# Tuning a minibinder along the edge of RlmJ

Near the C-terminus of RlmJ, a 23S rRNA methyltransferase from Bacteroidales, lies a strand that mixes charged and hydrophobic side chains, flanked by lysine-bearing helices. A 92-residue minibinder was modeled against this surface.

Target sequence: MATYTHFGKQADVFKHLIFCEVLQNEKPSVYVETNSASAIYRMEHTPEQQYGIYHFLDNADREEVLKNSTYYKMECPEIAKENYLGSPALAMNILGEQTRQYQFFDIEKEALENVSRYADRMKLNTAVQTCNSDSLTGVMELLPSLPASSFIHIDPYEIDKKGTSGTTYLDILVKATQAGMRCLLWYGFMTGDDKTHLNQYIADKLKEAGIHEYTCVELTMNSIRKDTIICNPGIVGSGILATNLSQKSNTLILDYSKKLVNLYQHAEYKSYDGSLYREVLREV

Starting binder: DVVIELIDDDDDNPLYRLRFPFRDDDGFDEEDFRRLVRIIRRFAKRRYGLEPGARLRLRLRENDDGTLTVQVVFRIRRRDDYEEQTINIFVD

Computed backbone of the complex, before any changes:
Amino acid sequence: MATYTHFGKQADVFKHLIFCEVLQNEKPSVYVETNSASAIYRMEHTPEQQYGIYHFLDNADREEVLKNSTYYKMECPEIAKENYLGSPALAMNILGEQTRQYQFFDIEKEALENVSRYADRMKLNTAVQTCNSDSLTGVMELLPSLPASSFIHIDPYEIDKKGTSGTTYLDILVKATQAGMRCLLWYGFMTGDDKTHLNQYIADKLKEAGIHEYTCVELTMNSIRKDTIICNPGIVGSGILATNLSQKSNTLILDYSKKLVNLYQHAEYKSYDGSLYREVLREV
Amino acid sequence: DVVIELIDDDDDNPLYRLRFPFRDDDGFDEEDFRRLVRIIRRFAKRRYGLEPGARLRLRLRENDDGTLTVQVVFRIRRRDDYEEQTINIFVD
């Protein structure tokens, strides 16, 4: 029977490794997540997870920084119990009671019930609000009421898909950034053409908005540059775009992404080359 | 002195080569990045007339062998208008 395998993939490792270090350093008092999904999952032992979380855990000894990472320390004992922590659980464990307001958006009611139960377990239920609604509209409407010290985690399926009002999730980053808020945005791509389109879309939007201070890092499978096609690979790469973070957080993004590439130097995925290359996009 | 040499002027995106003194212990870090940017600005000023304070948009790829591939995009002033210049630099 097909099961849910939408967690612990290589792109999730990249995303959450960085996310944990950034949150540990930033410690916001107000935290908003646009697409929370579930707080805790049961492991499935899929090929995607073998290339993702299991590869990371099995090989972290090769990179001391990764072995000592917040993500490693949190997921390792949970994986031993056949669990996996999603971003809501990672956020609640890292931020705890120091964060006075958590806002978790998702269209799936059952995912938010999972988040709420986890919040109760953490004794954070009074600080945690779940929003079962379209976050493109909901977060855009919320932004004017948020303090400038807020942290906005933007993790949609597609950052360039226009909603009914003609706005996109990248527009959330633009508006929040212009209000002084800290933003962390993830985007995935399934083909070289998708990658090129998203690179241009991001560059044009940031230029139009006058946003010149940002950190953007992409990790991409080297196989995309070869004529070897991995059967049904899903996403072949992903990027992280960050604005208004401290210098230390920007350095963490650059350092940890590089260490992750090193960890994948001889990785295999479905008997194909699973190594990654990194690109850094900056404006100076 | 560091020299940036033209090695391919095919198409609208010329390719240059730069010999860069990489550090052995950590590869390419933030200090190396700042030094690279200074070199690129100096070159763009001399070769393309880059204005003081003009922004550079960079796409850096670290290759497996320790070299870099850098795409640089910047604006240059014409008499009545601006246009966008792209250059590519292979850094070893």
């Amino acid at each position: 029977m097909a099961t849910y395998t939408h967690f612990g993939k290589q792109a999730d490792v990249f995303k959450h490794l960085i996310f944990c270090e950034v949150l540990q350093n930033e410690k916001p008092s107000v935290y908003v997540e646009t697409n929370s999904a579930s707080a805790i999952y049961r492991m499935e032992h899929t090929p995607e997870q073998q290339y993702g979380i299991y590869h990371f855990l099995d090989n972290a000894d090769r990179e001391e920084v990764l072995k000592n990472s917040t993500y490693y320390k949190m997921e390792c004992p949970e994986i031993a119990k056949e669990n996996y922590l999603g971003s809501p659980a990672l956020a609640m464990n890292i931020l705890g009671e120091q964060t006075r307001q958590y806002q978790f958006f998702d269209i799936e009611k059952e995912a938010l019930e999972n988040v709420s139960r986890y919040a109760d377990r953490m004794k954070l239920n009074t600080a945690v609000q779940t929003c079962n609604s379209d976050s493109l509209t909901g977060v855009m409407e919320l932004l004017p009421s948020l303090p400038a010290s807020s942290f906005i985690h933007i993790d949609p399926y597609e950052i360039d898909k226009k909603g009914t009002s003609g706005t996109t999730y990248l527009d959330i980053l633009v508006k929040a950034t212009q209000a002084g808020m800290r933003c962390l945005l993830w985007y995935g791509f399934m083909t070289g053409d998708d990658k090129t389109h998203l690179n241009q879309y991001i560059a044009d939007k940031l230029k139009e908005a006058g946003i010149h201070e940002y950190t953007c890092v992409e990790l991409t499978m080297n196989s995309i540059r070869k004529d070897t096609i991995i059967c049904n690979p899903g996403i072949v790469g992903s990027g992280i775009l960050a604005t208004n973070l401290s210098q230390k957080s920007n350095t963490l993004i650059l350092d940890y992404s590089k260490k992750l590439v090193n960890l994948y130097q001889h990785a295999e995925y479905k008997s194909y080359d699973g190594s990654l290359y990194r690109e850094v996009l900056r404006e100076v | 002195d560091v020299v940036i040499e033209l090695i391919d002027d095919d198409d609208d995106n010329p390719l240059y080569r730069l010999r860069f003194p990489f550090r052995d212990d950590d590869g390419f870090d933030e200090e190396d990045f700042r030094r690279l940017v200074r070199i690129i600005r100096r070159f763009a000023k001399r070769r393309y007339g880059l204005e003081p304070g003009a922004r550079l948009r960079l796409r850096l790829r670290e290759n497996d062998d320790g070299t870099l591939t850098v795409q640089v995009v910047f604006r240059i002033r014409r008499r009545d208008d601006y246009e966008e210049q792209t250059i590519n630099i292979f850094v070893d």

The binder's third strand paired with the target's, with Leu56, Leu58 and Leu60 making backbone hydrogen bonds to target Val284, Arg282 and Val280. Its first helix lay alongside. Below, residues numbered up to 92 are the binder's, and higher numbers are the target's.

All structures and binding effects are computed estimates, untested by experiment. Each mutant was built on and compared with the parent, the best design so far.

## Phe28Val, Glu30Asp, Phe33Ala, Arg61Leu

Loop residue Phe28 grazed Lys258, and helix residue Phe33 rested on Arg282 and Val284. Glu30 and Arg61 formed salt bridges with Arg282 and Glu279, respectively. The mutant was likely a large setback. Val28 gained a backbone hydrogen bond to Lys258, but losing both bridges and the ring's packing probably outweighed it.

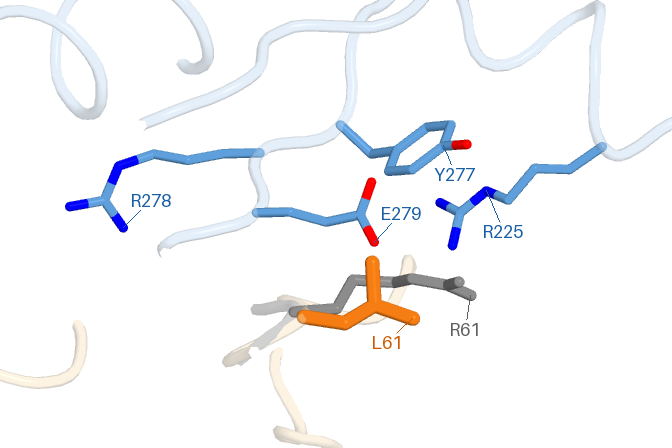
Arg61Leu near Tyr277 and Glu279, with the old side chain gray, the new one orange and target residues blue. Only one of the repeated predictions is pictured each time, with dashes for its possible hydrogen bonds; only those that persist from model to model count as bonds in the text.

## Phe33Arg, Leu58Gln, Arg59Lys

Phe33 and Leu58 both met Arg282, while Arg59 formed salt bridges with Glu218 and Glu279. My read: a large loss in predicted affinity. The binder could not be placed reliably, perhaps because two hydrophobic side chains had turned polar.

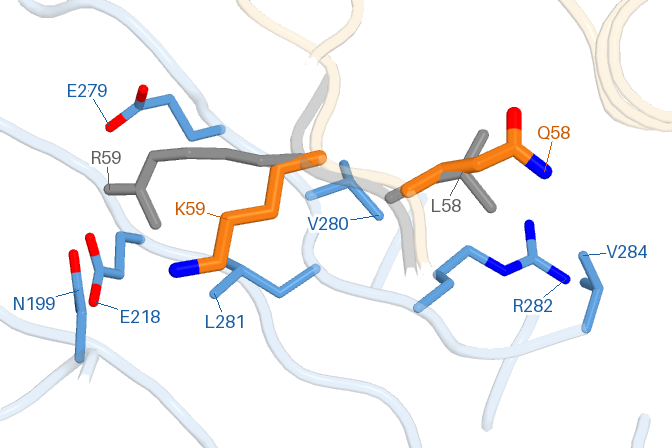
Arg59Lys and Leu58Gln overlaid on the parent's pose, near Glu279 and Arg282.

## Arg57Gln, Leu58Arg, Leu60Val

Arg57 leaned on Ala203, and both leucines belonged to the strand pairing. Here the mutations sharply lowered predicted binding. No dependable arrangement emerged, so repulsion between Arg58 and Arg282 is only a guess.

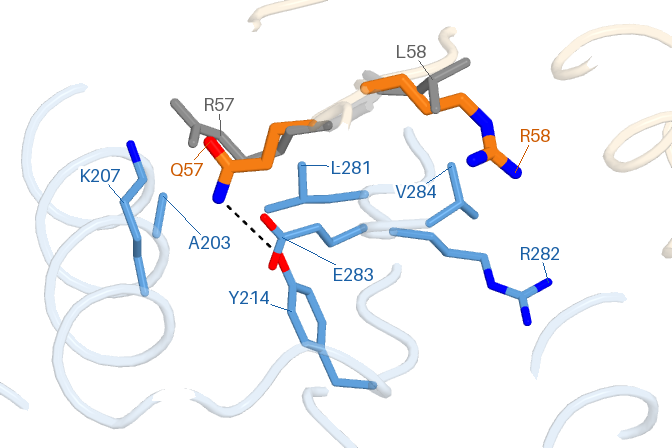
Leu58Arg and Arg57Gln near Ala203 and Arg282.

## Gly27Glu, Phe33Tyr, Arg57Asp, Leu58Asn

Gly27 skimmed Lys258, Phe33 covered Val284, Arg57 touched Ala203 and Leu58 paired with Arg282. Bearing these substitutions, the binder was expected to bind much less strongly. Its position was uncertain, as with the other polar replacements of Leu58.

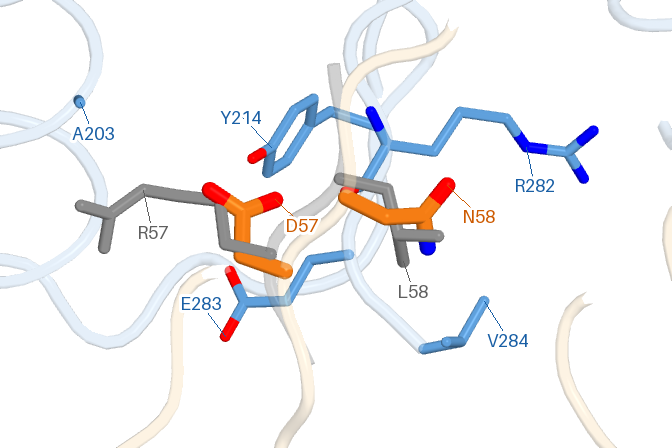
Arg57Asp and Leu58Asn overlaid on the parent's pose, near Ala203 and Arg282.

## Phe33Thr, Leu56Met, Arg59Lys, Arg61Pro

Phe33 and Leu56 sat against Val284, and both arginines engaged Glu279. This combination was likely a major setback. The model settled on no clear complex. Proline lacks a backbone NH and may have disrupted the strand, though it was not tested alone.

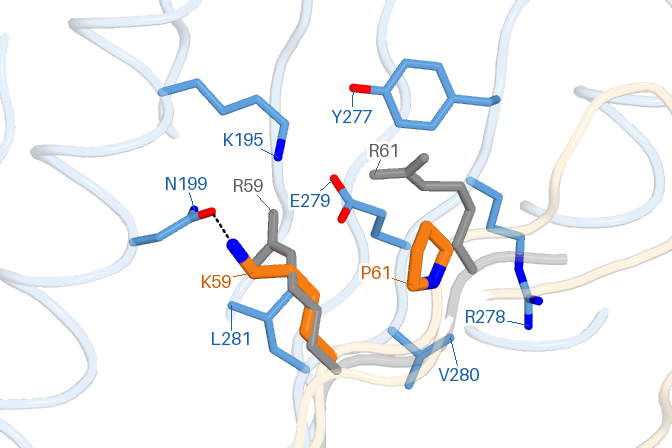
Arg59Lys and Arg61Pro near Tyr277 and Glu279.

## Phe33Ile, Arg59Ile, Glu62Ile

Phe33 lay on Arg282 and Val284, Arg59 bridged to Glu218 and Glu279, and Glu62 to Lys258 and Arg278. My read: the predicted affinity was much weaker. Ile33 made no lasting target contact, and the strand isoleucines could not replace the salt bridges, a plausible cost on this charged surface.

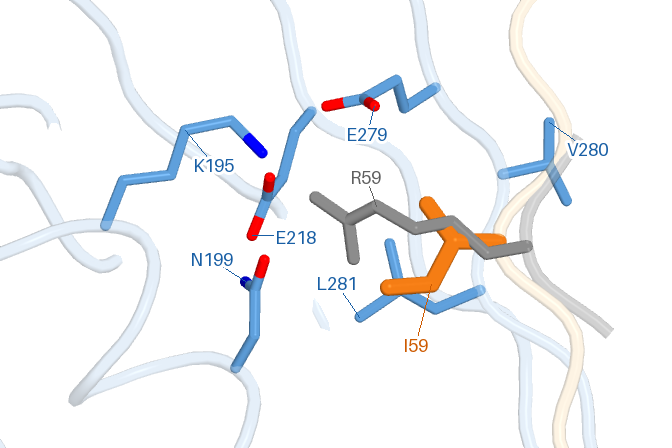
Arg59Ile near Glu218, Glu279 and Leu281.

## Ile7Leu, Leu56Pro, Leu60Ile

Ile7, in the first strand, had no regular target partner, whereas Leu56 and Leu60 paired with Val284 and Val280. Here predicted binding fell steeply. The pairing survived, but salt bridges from Arg59 to Glu218 and Glu84 to Lys207 disappeared. Proline may have strained the strand, although the contacts hardly explain so large a drop.

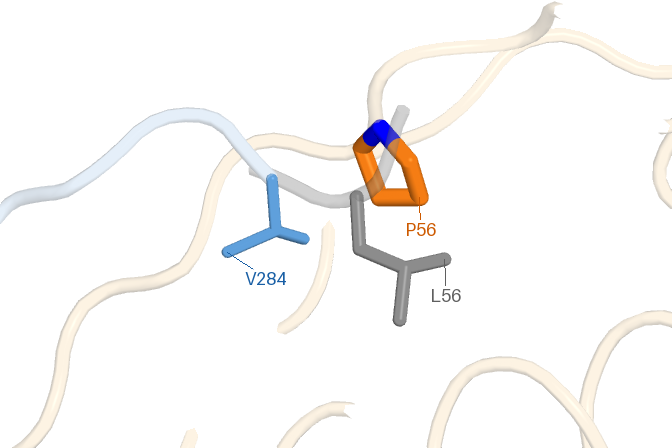
Leu56Pro beside Val284.

## Arg41Met, Arg57Tyr, Arg59Phe

Helix residue Arg41 hydrogen-bonded to Val284's backbone, Arg57 touched Ala203, and Arg59 reached Asn199, Glu218 and Glu279. With these substitutions, the binder was predicted to bind far less strongly. It found no convincing placement, possibly because phenylalanine could not satisfy Arg59's polar partners.

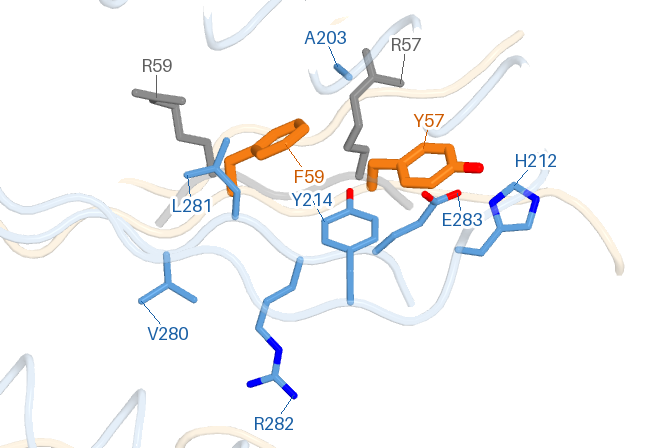
Arg59Phe and Arg57Tyr overlaid on the parent's pose, near Ala203 and Leu281.

## Val37Ala, Arg41Gln, Leu60Ile, Asp81Arg

Val37 and Arg41 met Val284 from the helix, Leu60 paired with Val280, and Asp81, in the fifth strand, had no stable target contact. The mutant was likely an improvement, and it became the parent.

Ala37 and Gln41 nestled against Val284, Ile60 kept the pairing, and Arg81 stayed unengaged. In the loop, Asp26 gained a salt bridge to Lys259 and Phe28 a backbone hydrogen bond to Arg278. Isoleucine's preference for strands may have helped, but no single mutation can take the credit.

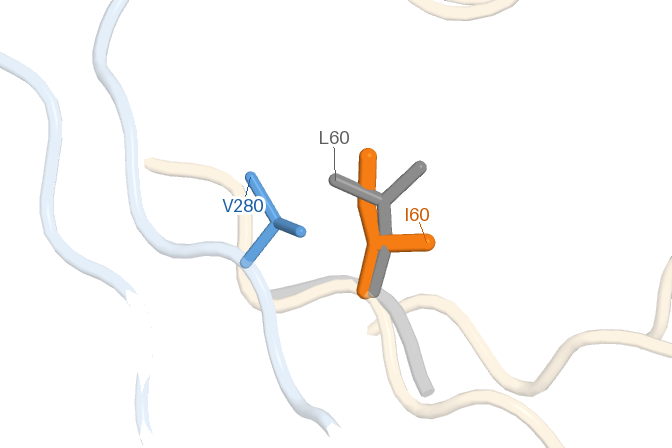
Leu60Ile beside Val280.

## Asp26Gln, Arg59Gln, Glu62Gln

Asp26 formed a salt bridge with Lys259, Arg59 with Glu279, and Glu62 with Lys258 and Arg278. My read: no real difference in modeled affinity, so the parent stayed. Gln26 made only glancing contact, but Gln59 and Gln62 hydrogen-bonded to Glu279 and Arg278. Those bonds, and less repulsion from Lys195, may have offset the lost bridges.

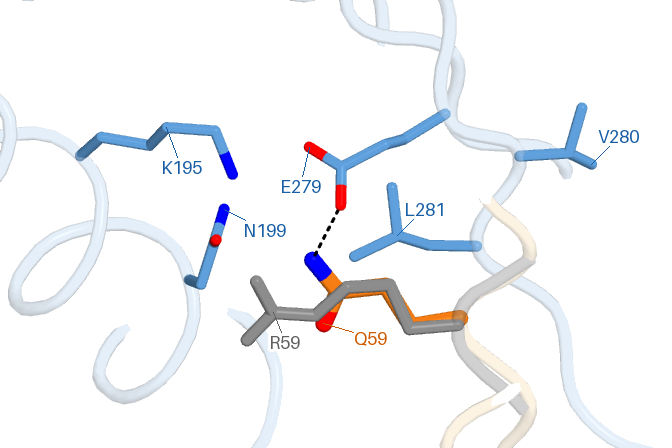
Arg59Gln near Lys195, Glu279 and Leu281.

## Phe33Asp, Gln41Arg, Arg61Trp, Val91Leu

Phe33 and Gln41 touched Val284, Arg61 engaged Tyr277 and Glu279, and Val91 lay outside the interface. Here the mutations greatly lowered modeled binding. Arg41 regained its hydrogen bond, and Asp33 replaced Glu30 as Arg282's salt-bridge partner but left Val284. That lost packing, Arg61's missing bridge and Glu62's broken pairing with Arg278 could all have contributed.

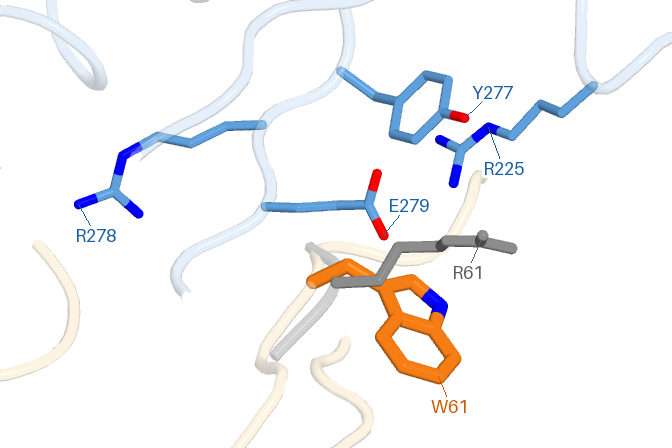
Arg61Trp near Tyr277 and Glu279.

## Glu30Asp, Phe33Leu, Ile60Glu, Arg75His

Glu30 and Phe33 held Arg282, Ile60 paired with Val280, and fourth-strand Arg75 sat near the like-charged Lys207. Bearing these mutations, the binder was expected to bind less strongly. Glu60 bridged to Arg282, but Asp30 ended up beside the acidic Asp255 and Leu33 lost the ring's packing, apparently a poor trade.

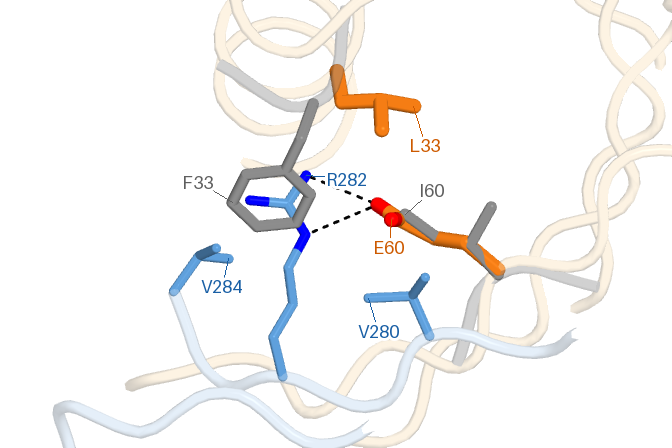
Ile60Glu and Phe33Leu near Val280, Arg282 and Val284.

## Phe28Thr, Phe33Gly, Ile60Lys, Glu62Lys

Phe28 and Glu62 bonded to Arg278, Phe33 covered Arg282 and Val284, and Ile60 paired with Val280. This set was likely a severe setback. No trustworthy complex formed in the model. Glycine removed the ring, and the target's basic residues may have repelled the lysines.

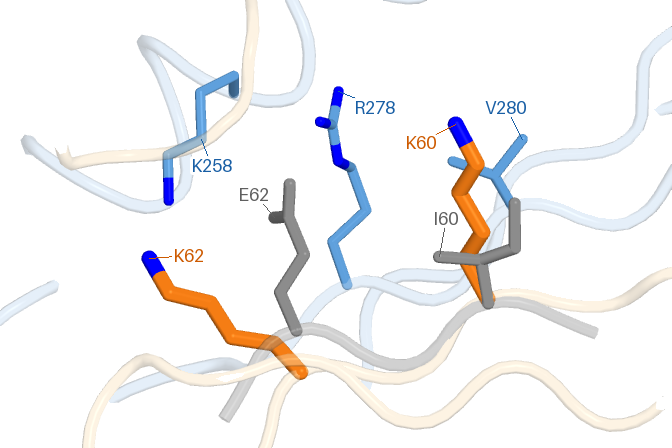
Glu62Lys and Ile60Lys overlaid on the parent's pose, near Lys258, Arg278 and Val280.

## Phe28Leu, Asp29Gly, Arg34Gln

Phe28 made a backbone hydrogen bond to Arg278, Asp29 brushed Leu254 and Asp255, and Arg34 just reached Gln247. My read: a gain in predicted affinity, and this mutant became the parent.

Leu28 kept that bond, and Gln34 grazed Arg282. New backbone hydrogen bonds joined Asp25 and Gly27 to Lys258, and Asp26 to Asn262, although Glu62 lost its bridge to Lys258. Glycine's flexibility and one less acid near Asp255 may have let the loop settle, but the mutations were only tested together.

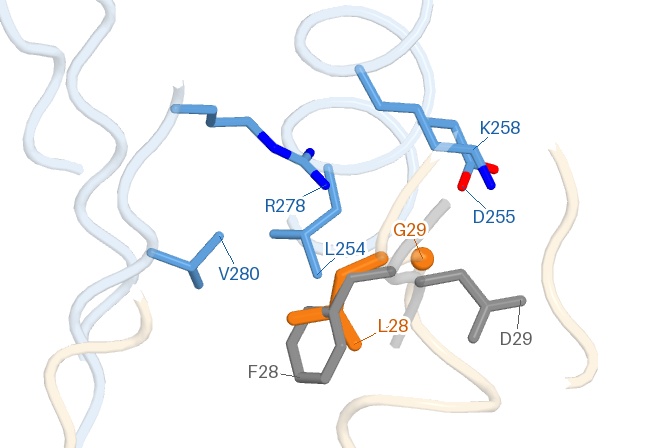
Phe28Leu and Asp29Gly near Asp255, Lys258 and Arg278.

## Leu56Tyr, Glu62Asp, Asn63Trp

Leu56 and Glu62 paired with Val284 and Arg278, while Asn63 lightly touched Arg225. Here predicted binding dropped sharply. Tyr56 and Asp62 kept their partners, and Trp63 found none. The loop lost backbone bonds to Lys258 and Asn262, and Phe33 left Val280, suggesting that the bulkier or shorter side chains shifted the fit.

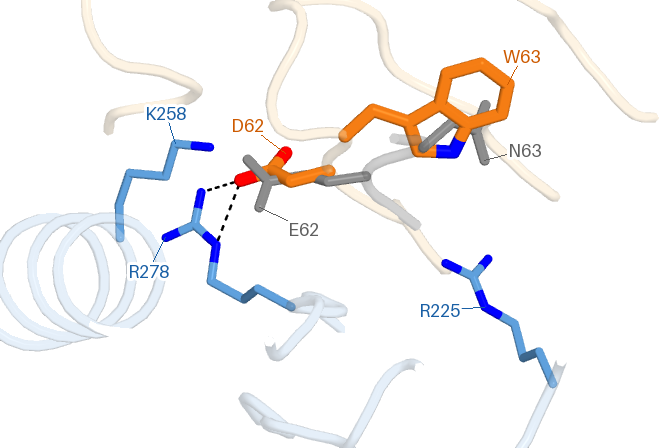
Glu62Asp and Asn63Trp near Arg225, Lys258 and Arg278.

## The final design and what RlmJ wants

The best design carried Phe28Leu, Asp29Gly, Arg34Gln, Val37Ala, Arg41Gln, Leu60Ile and Asp81Arg, and was predicted to bind far better than the start.

Final binder: DVVIELIDDDDDNPLYRLRFPFRDDDGLGEEDFQRLARIIQRFAKRRYGLEPGARLRLRIRENDDGTLTVQVVFRIRRRDRYEEQTINIFVD

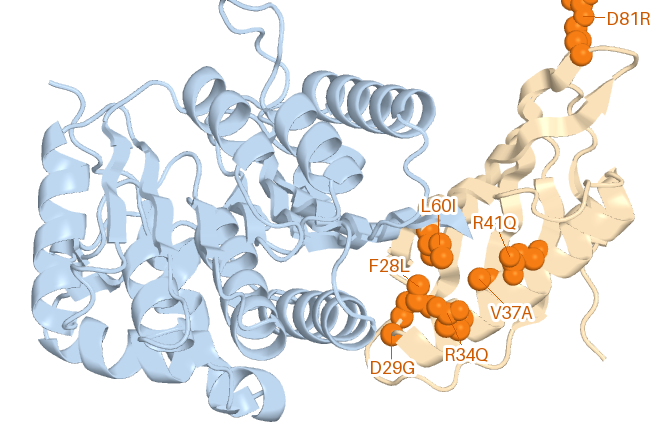
The final complex, with the target pale blue, the binder pale orange and mutated side chains as orange spheres.

The predictions favor a strand paired with the target from Arg278 to Val284, with aliphatic side chains at binder positions 56, 58 and 60. Positions 59 and 62 suit polar partners for Glu279 and Arg278: arginine and glutamate, or glutamine at both. Arginines at 57 and 61 seem worth keeping.

Beside the strand, the models favor Phe33 over Val280, Arg282 and Val284, with Glu30 long enough to reach Arg282 and a loop whose backbone meets Lys258 and Asn262. Every mutant that replaced Phe33 fared worse, though always with other mutations present. With the same caveat, the predictions argue against polar residues at 58, prolines in the pairing strand, and hydrophobic replacements at 59, 61 or 62.